# Side-chain swaps in a minibinder against an HxlR family regulator

The site on this HxlR family transcriptional regulator, from Mycobacterium sp. 852002-50816_SCH5313054-b, posed a mixed chemical problem. Its helices presented nonpolar leucines and tryptophans close to positively charged arginines and exposed backbone, all facing the same 85-residue minibinder.

Target sequence: MALLDLLGRRWAMRVIWELRADELTFRQLQQRCSGVSASALNSRLRELREAGILGRGTDGYRLTEEGRSLLQAYEPLGRWAKRWARRQAGVAV

Starting binder: NKFFEILKKKEELKKEIKAFLDENFDKYRKYLEKAFGRPLSDKTVRKIFDFMAGNLASDLLYKSNLSPEEKKALDEIDEIQDKLQ

The two are predicted to dock like this:
């Protein structure tokens, strides 16, 4: 599966984001990816591992060097998302 | 019907995110080319932007205070869009 097509799949980019700081188990990822089914998460993790984006560490899944390169694209989006959330709360006040 | 209400919200948010990515096009191209290990065409970069914007839009909507019906609608939208890619 081409990396481009995988990045378009539901939850693929979210999993990359959640692995930004720590190794996480399947259960921890499922808890952080609110709404994901076990079947969908299992499929995404397999596909991401086969594409070389994540691997298995001692205590869970971890990003590879390639996975961390993709994570760099997300960091400015993280700040954008935080500003967006503040605008929503401000409108509600 | 909640499906169309949520679809409209997602598309509006996706448009905002794509505008941000477009304002930062060269920076994101550099990040993506590093991750892919090769040059990427403008067409390919914009396709990745569409994926990034769609995924982030869904994540942000999931974190908002959606009713169960609204969450179901978002799930249906995401499932359809995933099959269409």
């Amino acid at each position: 599966m081409a990396l481009l097509d995988l990045l378009g799949r539901r939850w693929a980019m979210r999993v990359i984001w959640e692995l930004r700081a720590d190794e996480l188990t399947f259960r921890q990822l499922q808890q952080r990816c609110s709404g994901v089914s076990a079947s969908a998460l299992n499929s995404r993790l397999r596909e991401l591992r086969e594409a070389g984006i994540l691997g298995r560490g001692t205590d869970g899944y971890r990003l590879t060097e390639e996975g961390r390169s993709l994570l760099q694209a997300y960091e400015p989006l993280g700040r954008w998302a935080k500003r967006w959330a503040r605008r929503q709360a401000g409108v509600a006040v | 019907n909640k499906f169309f209400e949520i679809l409209k919200k997602k598309e509006e948010l996706k448009k905002e995110i794509k505008a941000f990515l477009d304002e930062n096009f060269d920076k994101y191209r550099k990040y993506l080319e590093k991750a892919f290990g090769r040059p990427l065409s403008d067409k390919t970069v914009r396709k990745i932007f569409d994926f990034m914007a769609g995924n982030l839009a869904s994540d942000l909507l999931y974190k908002s205070n959606l009713s169960p019906e609204e969450k179901k609608a978002l799930d249906e939208i995401d499932e359809i869009q995933d099959k269409l890619q």

All structures were predicted and all changes in binding computed from them, with nothing measured experimentally. Each round applied swaps to the best design so far, called the current lead.

## Round 1: Phe51Ser and Met52Phe

With Phe51Ser and Met52Phe in helix 3, predicted binding was stronger than in the starting design. Ser51 gave up target Leu4 and Leu7 but kept Gly8, while Phe52 retained target Met13 and Tyr74 and added Leu77. Binder Asn55 gained a hydrogen bond to the target backbone. The ring may have filled this nonpolar patch better, although neither swap was tested alone. Both were carried forward.

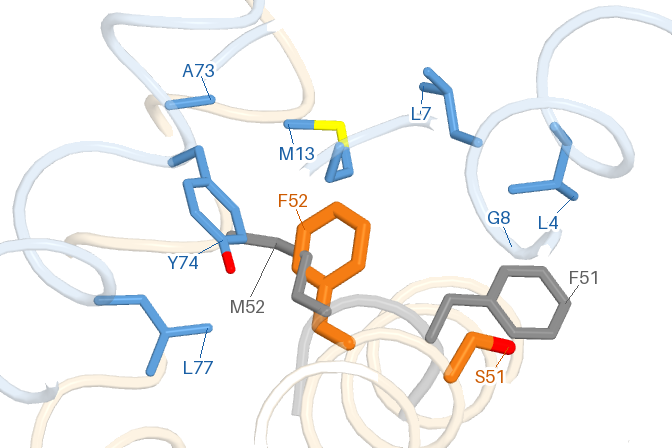
Phe51Ser and Met52Phe near target Leu4, Gly8, Met13 and Leu77, with old side chains gray, new ones orange and target residues blue. Throughout, dashed lines are the polar contacts of just the one model drawn; the text counts only contacts that most of the models share.

## Round 2: Ile17Ala and Tyr31Glu

The Ile17Ala and Tyr31Glu variant was expected to bind on par with the current lead. Ala17 in helix 1 still reached target Trp80, while Glu31 in helix 2 kept target Ala73 but lost Gln72 and Pro76. The extra bulk appeared dispensable, but the lead stayed unchanged.

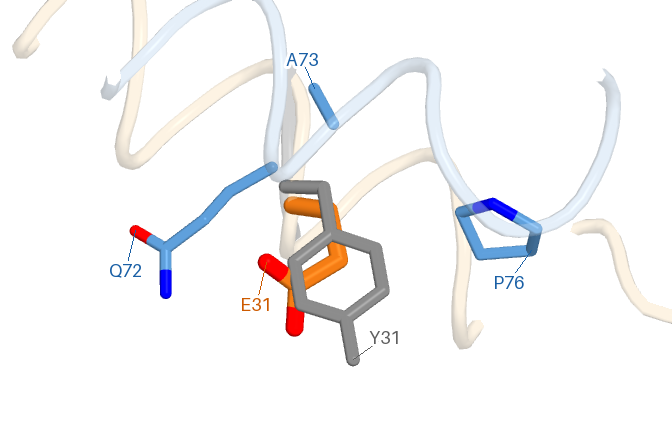
Tyr31Glu beside target Gln72, Ala73 and Pro76.

## Round 3: Ser58Glu and Leu60Phe

Compared with the current lead, the binder carrying Ser58Glu and Leu60Phe showed a large loss of predicted affinity. In helix 3, Glu58 gained a salt bridge to target Arg10, but Phe60 traded target Ala81 and Trp84 for Lys82 and Ala85. The ring may have fitted poorly where leucine had sat.

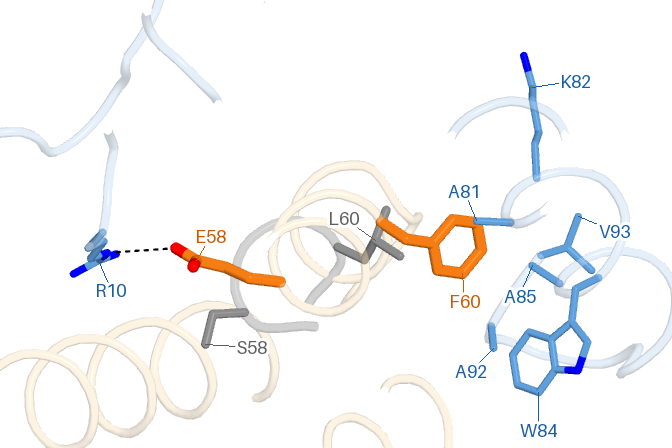
Ser58Glu and Leu60Phe with target Arg10, Ala81, Lys82, Trp84 and Ala85.

## Round 4: Leu13Arg and Leu21Ala

For modelled binding, Leu13Arg with Leu21Ala was highly detrimental. These helix 1 leucines had rested on target Trp84 and Leu77, respectively. The variant could not be placed reliably, so disrupted nonpolar packing remained an inference.

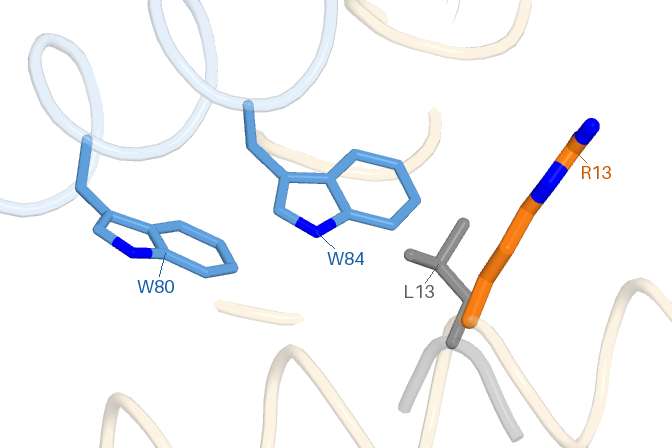
Leu13Arg near target Trp80 and Trp84.

## Round 5: Ile48Val and Phe52Met

The predicted consequence of Ile48Val and Phe52Met was a loss in binding. Val48 in helix 3 still touched target Leu4, whereas Met52 kept target Met13 but lost Tyr74 and Leu77. This supported a role for the ring without isolating it.

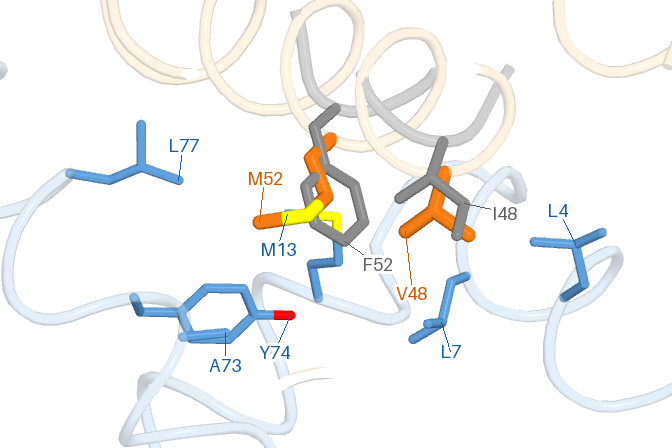
Ile48Val and Phe52Met with target Leu4, Met13, Tyr74 and Leu77.

## Round 6: Tyr28Glu and Asn55Gln

The Tyr28Glu and Asn55Gln variant was predicted to bind about as well as the current lead, which was retained. Glu28 in helix 2 stayed against target Ala73. Gln55 hydrogen-bonded to the backbone of target Leu7 and Met13 instead of Gly8, plausibly an even exchange between similar amides.

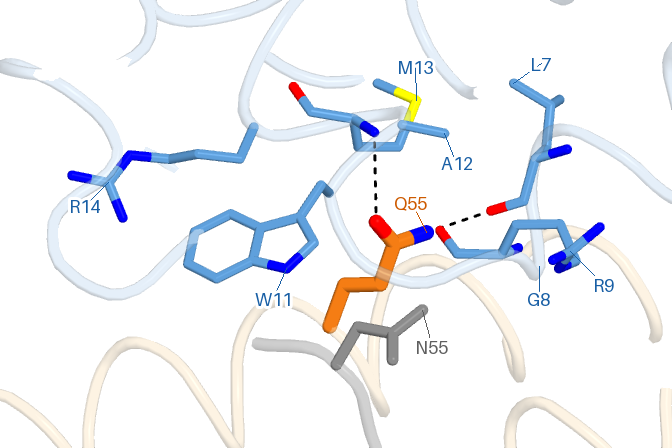
Asn55Gln beside target Leu7, Gly8 and Met13.

## Round 7: Leu21Phe and Tyr62Arg

With Leu21Phe and Tyr62Arg, computed binding was far weaker than in the current lead. Binder Leu21 had touched target Leu77, and Tyr62 in helix 3 had met the target loop at Gly35. Crowding or added positive charge may have interfered, but no dependable complex emerged to show how.

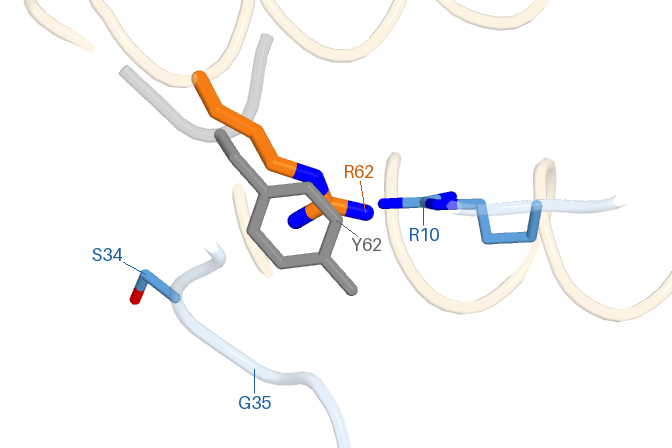
Tyr62Arg near target Arg10, Ser34 and Gly35.

## Round 8: Leu60Ile and Gln85Tyr

The Leu60Ile and Gln85Tyr variant was expected to bind more weakly than the current lead. Ile60 added target Trp80, and terminal Tyr85 hydrogen-bonded to the backbone of target Asp5 and Gly8. However, binder Leu56 lost target Ala81, and binder Tyr62 lost target Gly35. These mixed changes did not clearly explain the result.

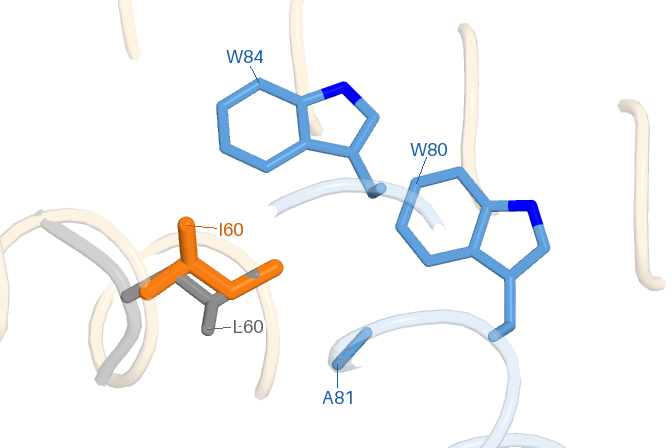
Leu60Ile against target Trp80, Ala81 and Trp84.

## Round 9: Glu16Gln and Tyr31Glu

Relative to the current lead, Glu16Gln with Tyr31Glu brought a large loss of predicted affinity. Glu16 in helix 1 had lain against target Trp80, and the variant's placement was uncertain. Because Tyr31Glu had been tolerated in round 2, suspicion fell on Glu16Gln.

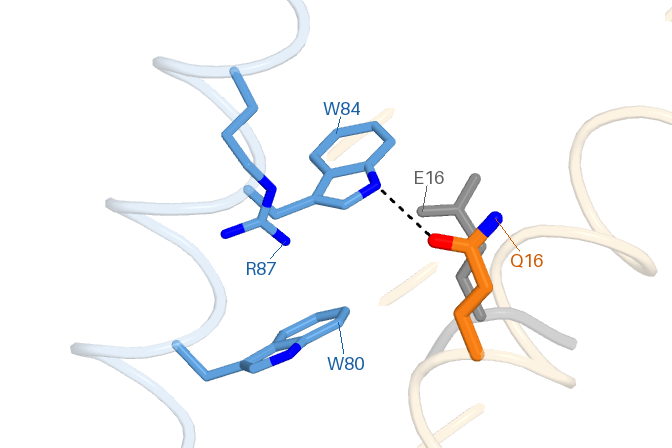
Glu16Gln near target Trp80, Trp84 and Arg87.

## Round 10: Glu16Ile and Ala35Leu

As far as predicted binding went, Glu16Ile with Ala35Leu was strongly detrimental. Ala35 in helix 2 had sat against target Leu70, perhaps leaving little room for leucine, and the binder again lost its glutamate beside target Trp80. No trustworthy arrangement was found to support either explanation.

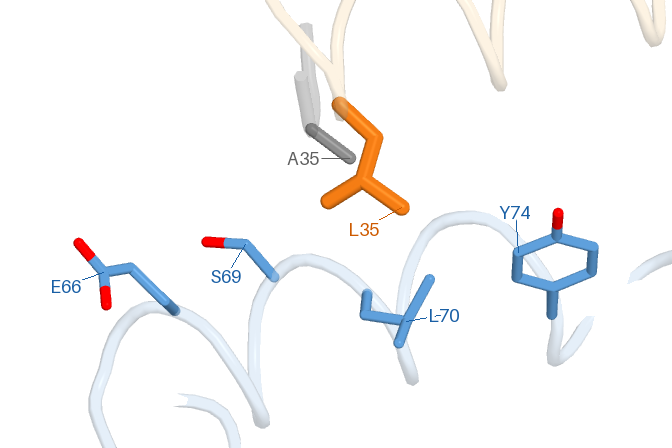
Ala35Leu near target Ser69 and Leu70.

## Round 11: Tyr28His and Ile48Ala

Tyr28His and Ile48Ala produced a gain in modelled binding. His28 touched target Pro76 instead of Ala73, and Ala48 kept target Leu4. Binder Phe52 exchanged target Tyr74 for Leu7, while binder Leu13 regained target Trp80. Smaller side chains may have let the helices settle better. This variant became the current lead.

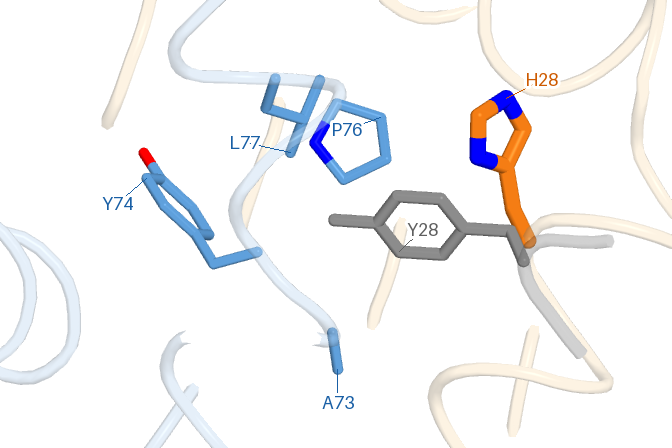
Tyr28His beside target Ala73 and Pro76.

## Round 12: Ala48Ile and Asp82Trp

The Ala48Ile and Asp82Trp variant was predicted to bind worse than the current lead. Ile48 still met target Leu4. In helix 4, Trp82 lay against target Met1 and Arg9, sacrificing aspartate's salt bridge to Arg9 and hydrogen bond to the Arg10 backbone. Those losses plausibly mattered, though restoring isoleucine may also have contributed.

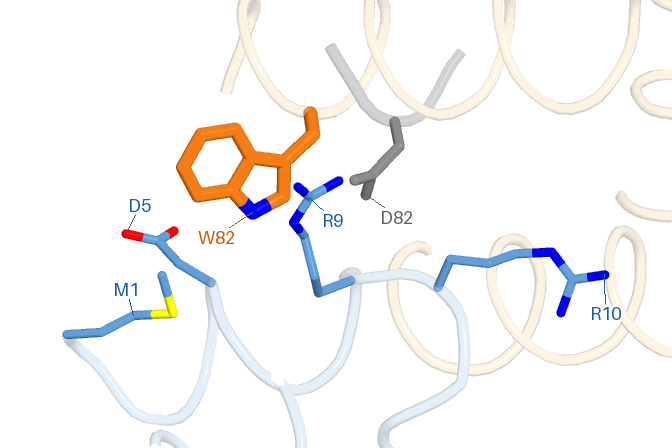
Asp82Trp with target Met1, Arg9 and Arg10.

## Round 13: Phe25Tyr and Tyr31Glu

With Phe25Tyr and Tyr31Glu in helix 2, computed binding was stronger than in the current lead. Neither residue at binder position 25 made lasting contact with the target, and Glu31 kept target Ala73 while losing Pro76. The contacts did not explain the gain. Both swaps were carried forward.

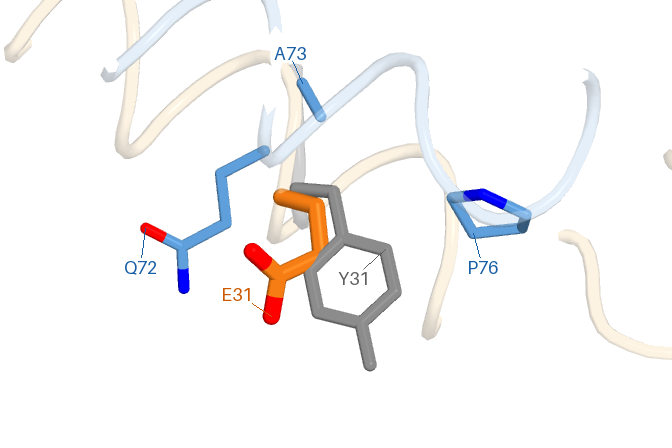
Tyr31Glu near target Gln72, Ala73 and Pro76.

## Round 14: Leu32Met and Asp59Met

The Leu32Met and Asp59Met variant was expected to bind far more weakly than the current lead. Met32 in helix 2 only grazed target Leu4, where leucine had packed. Met59 in helix 3 still touched target Arg14 but lacked aspartate's salt bridges to Arg10 and Arg14, suggesting that contact could not replace charge pairing.

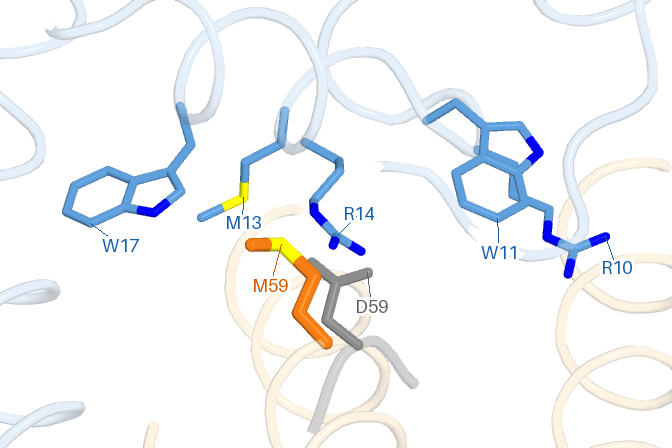
Asp59Met beside target Arg10 and Arg14.

## Round 15: Ser58Arg and Asp82Ile

Against the current lead, the binder carrying Ser58Arg and Asp82Ile showed a large drop in predicted affinity. Arg58 brought positive charge against target Arg10, which serine had scarcely reached. Ile82 lost the salt bridge to target Arg9 and the backbone hydrogen bond to Arg10. Repulsion probably compounded the lost attraction.

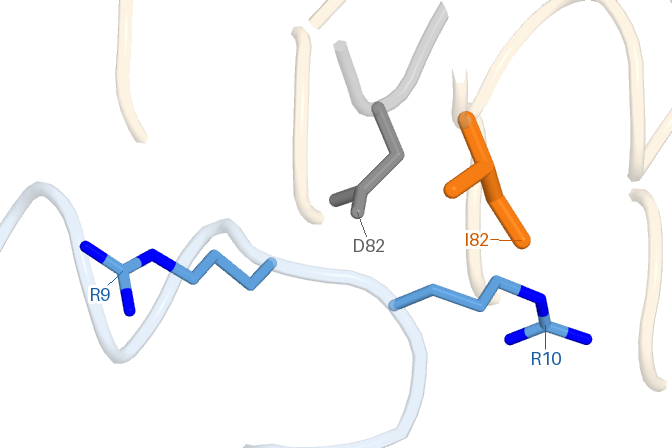
Asp82Ile beside target Arg9 and Arg10.

## Round 16: Leu21Lys and Asp78Ala

For computed binding, Leu21Lys with Asp78Ala was severely detrimental. Lysine put a charge where leucine had met target Leu77, and alanine removed the helix 4 carboxylate that had paired with target Arg10. Either could have been costly, but the variant's geometry remained unresolved.

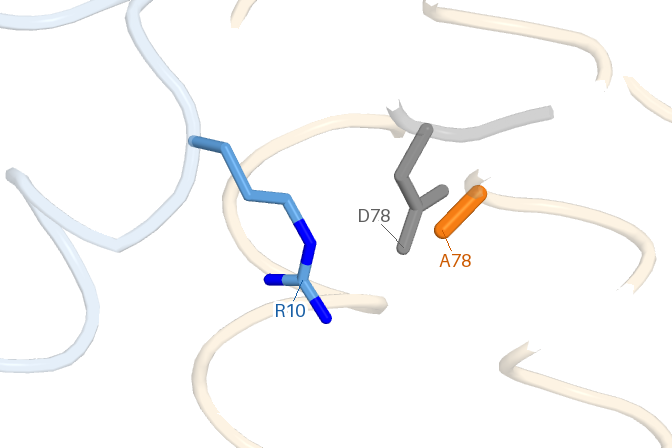
Asp78Ala near target Arg10, with the variant overlaid on the earlier design's pose.

## Round 17: Glu16Met and Tyr62Gln

The modelled consequence of Glu16Met and Tyr62Gln was a large loss in binding. Binder Glu16 had contacted target Trp80, and the Tyr62 ring had covered target Ser34 and Gly35. As with earlier pairs altering either position, no reliable complex emerged, leaving the cause open.

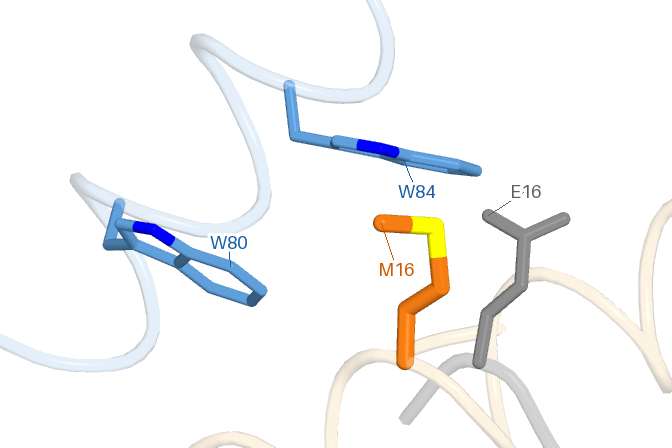
Glu16Met near target Trp80 and Trp84.

## Round 18: Leu40Phe and Asp82Gly

The Leu40Phe and Asp82Gly variant was predicted to bind worse than the current lead. Phe40, in a binder loop, preserved contact with target Leu4, whereas Gly82 let go of target Arg9 and Arg10. The missing carboxylate was again a likely contributor.

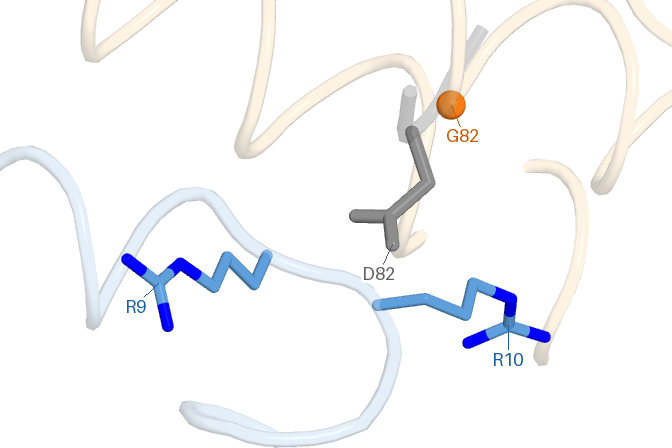
Asp82Gly near target Arg9 and Arg10.

## Round 19: Phe52Ile and Asp59Gly

With Phe52Ile and Asp59Gly, predicted binding was far weaker than in the current lead. Ile52 kept target Met13 and gained Tyr74 but lost Leu7 and Leu77, while Gly59 abandoned the salt bridges to target Arg10 and Arg14. Poorer packing and lost charge pairing may both have counted.

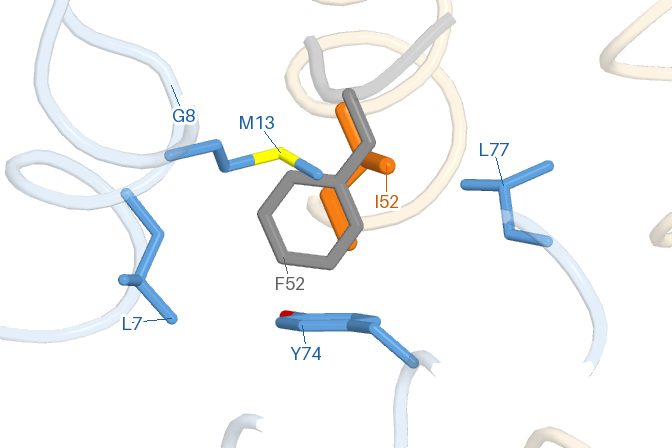
Phe52Ile among target Leu7, Met13, Tyr74 and Leu77.

## The resulting design

The best design came from round 13, with far better predicted binding than the start. It carried Phe25Tyr, Tyr28His, Tyr31Glu, Ile48Ala, Phe51Ser and Met52Phe.

Final binder: NKFFEILKKKEELKKEIKAFLDENYDKHRKELEKAFGRPLSDKTVRKAFDSFAGNLASDLLYKSNLSPEEKKALDEIDEIQDKLQ

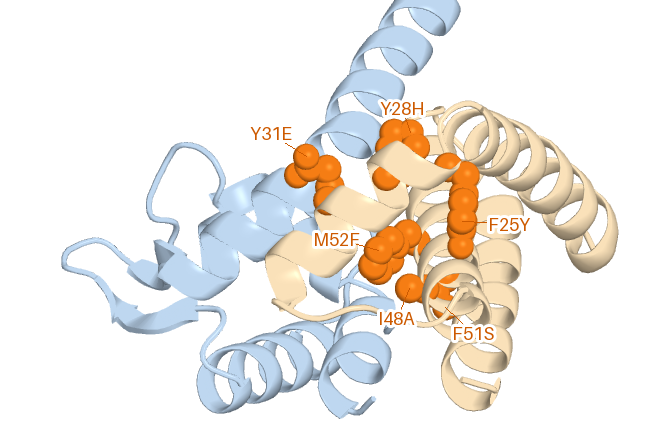
The final complex, with the target pale blue, the binder pale orange and side chains differing from the start as orange spheres.

## What the predictions favored

Because swaps came in pairs, preferences at single positions remained inferences. On the target's nonpolar face, the predictions favored an aromatic ring at binder position 52, against target Leu7, Met13 and Leu77. They also favored keeping binder leucines 13, 21 and 60 along the target helix spanning Leu77 to Trp84. Small side chains at binder positions 48 and 51 accompanied gains, as did His28 and the pairing of Tyr25 with Glu31.

At the charged patch, the predictions favored binder aspartates 59, 78 and 82 facing target Arg9, Arg10 and Arg14, with an amide at binder position 55 reaching the target backbone. Changes to avoid in the binder included removing those acids, placing a positive charge beside target Arg10, and replacing binder Glu16, Leu21, Leu60 or Tyr62, since every variant that did so lost predicted affinity.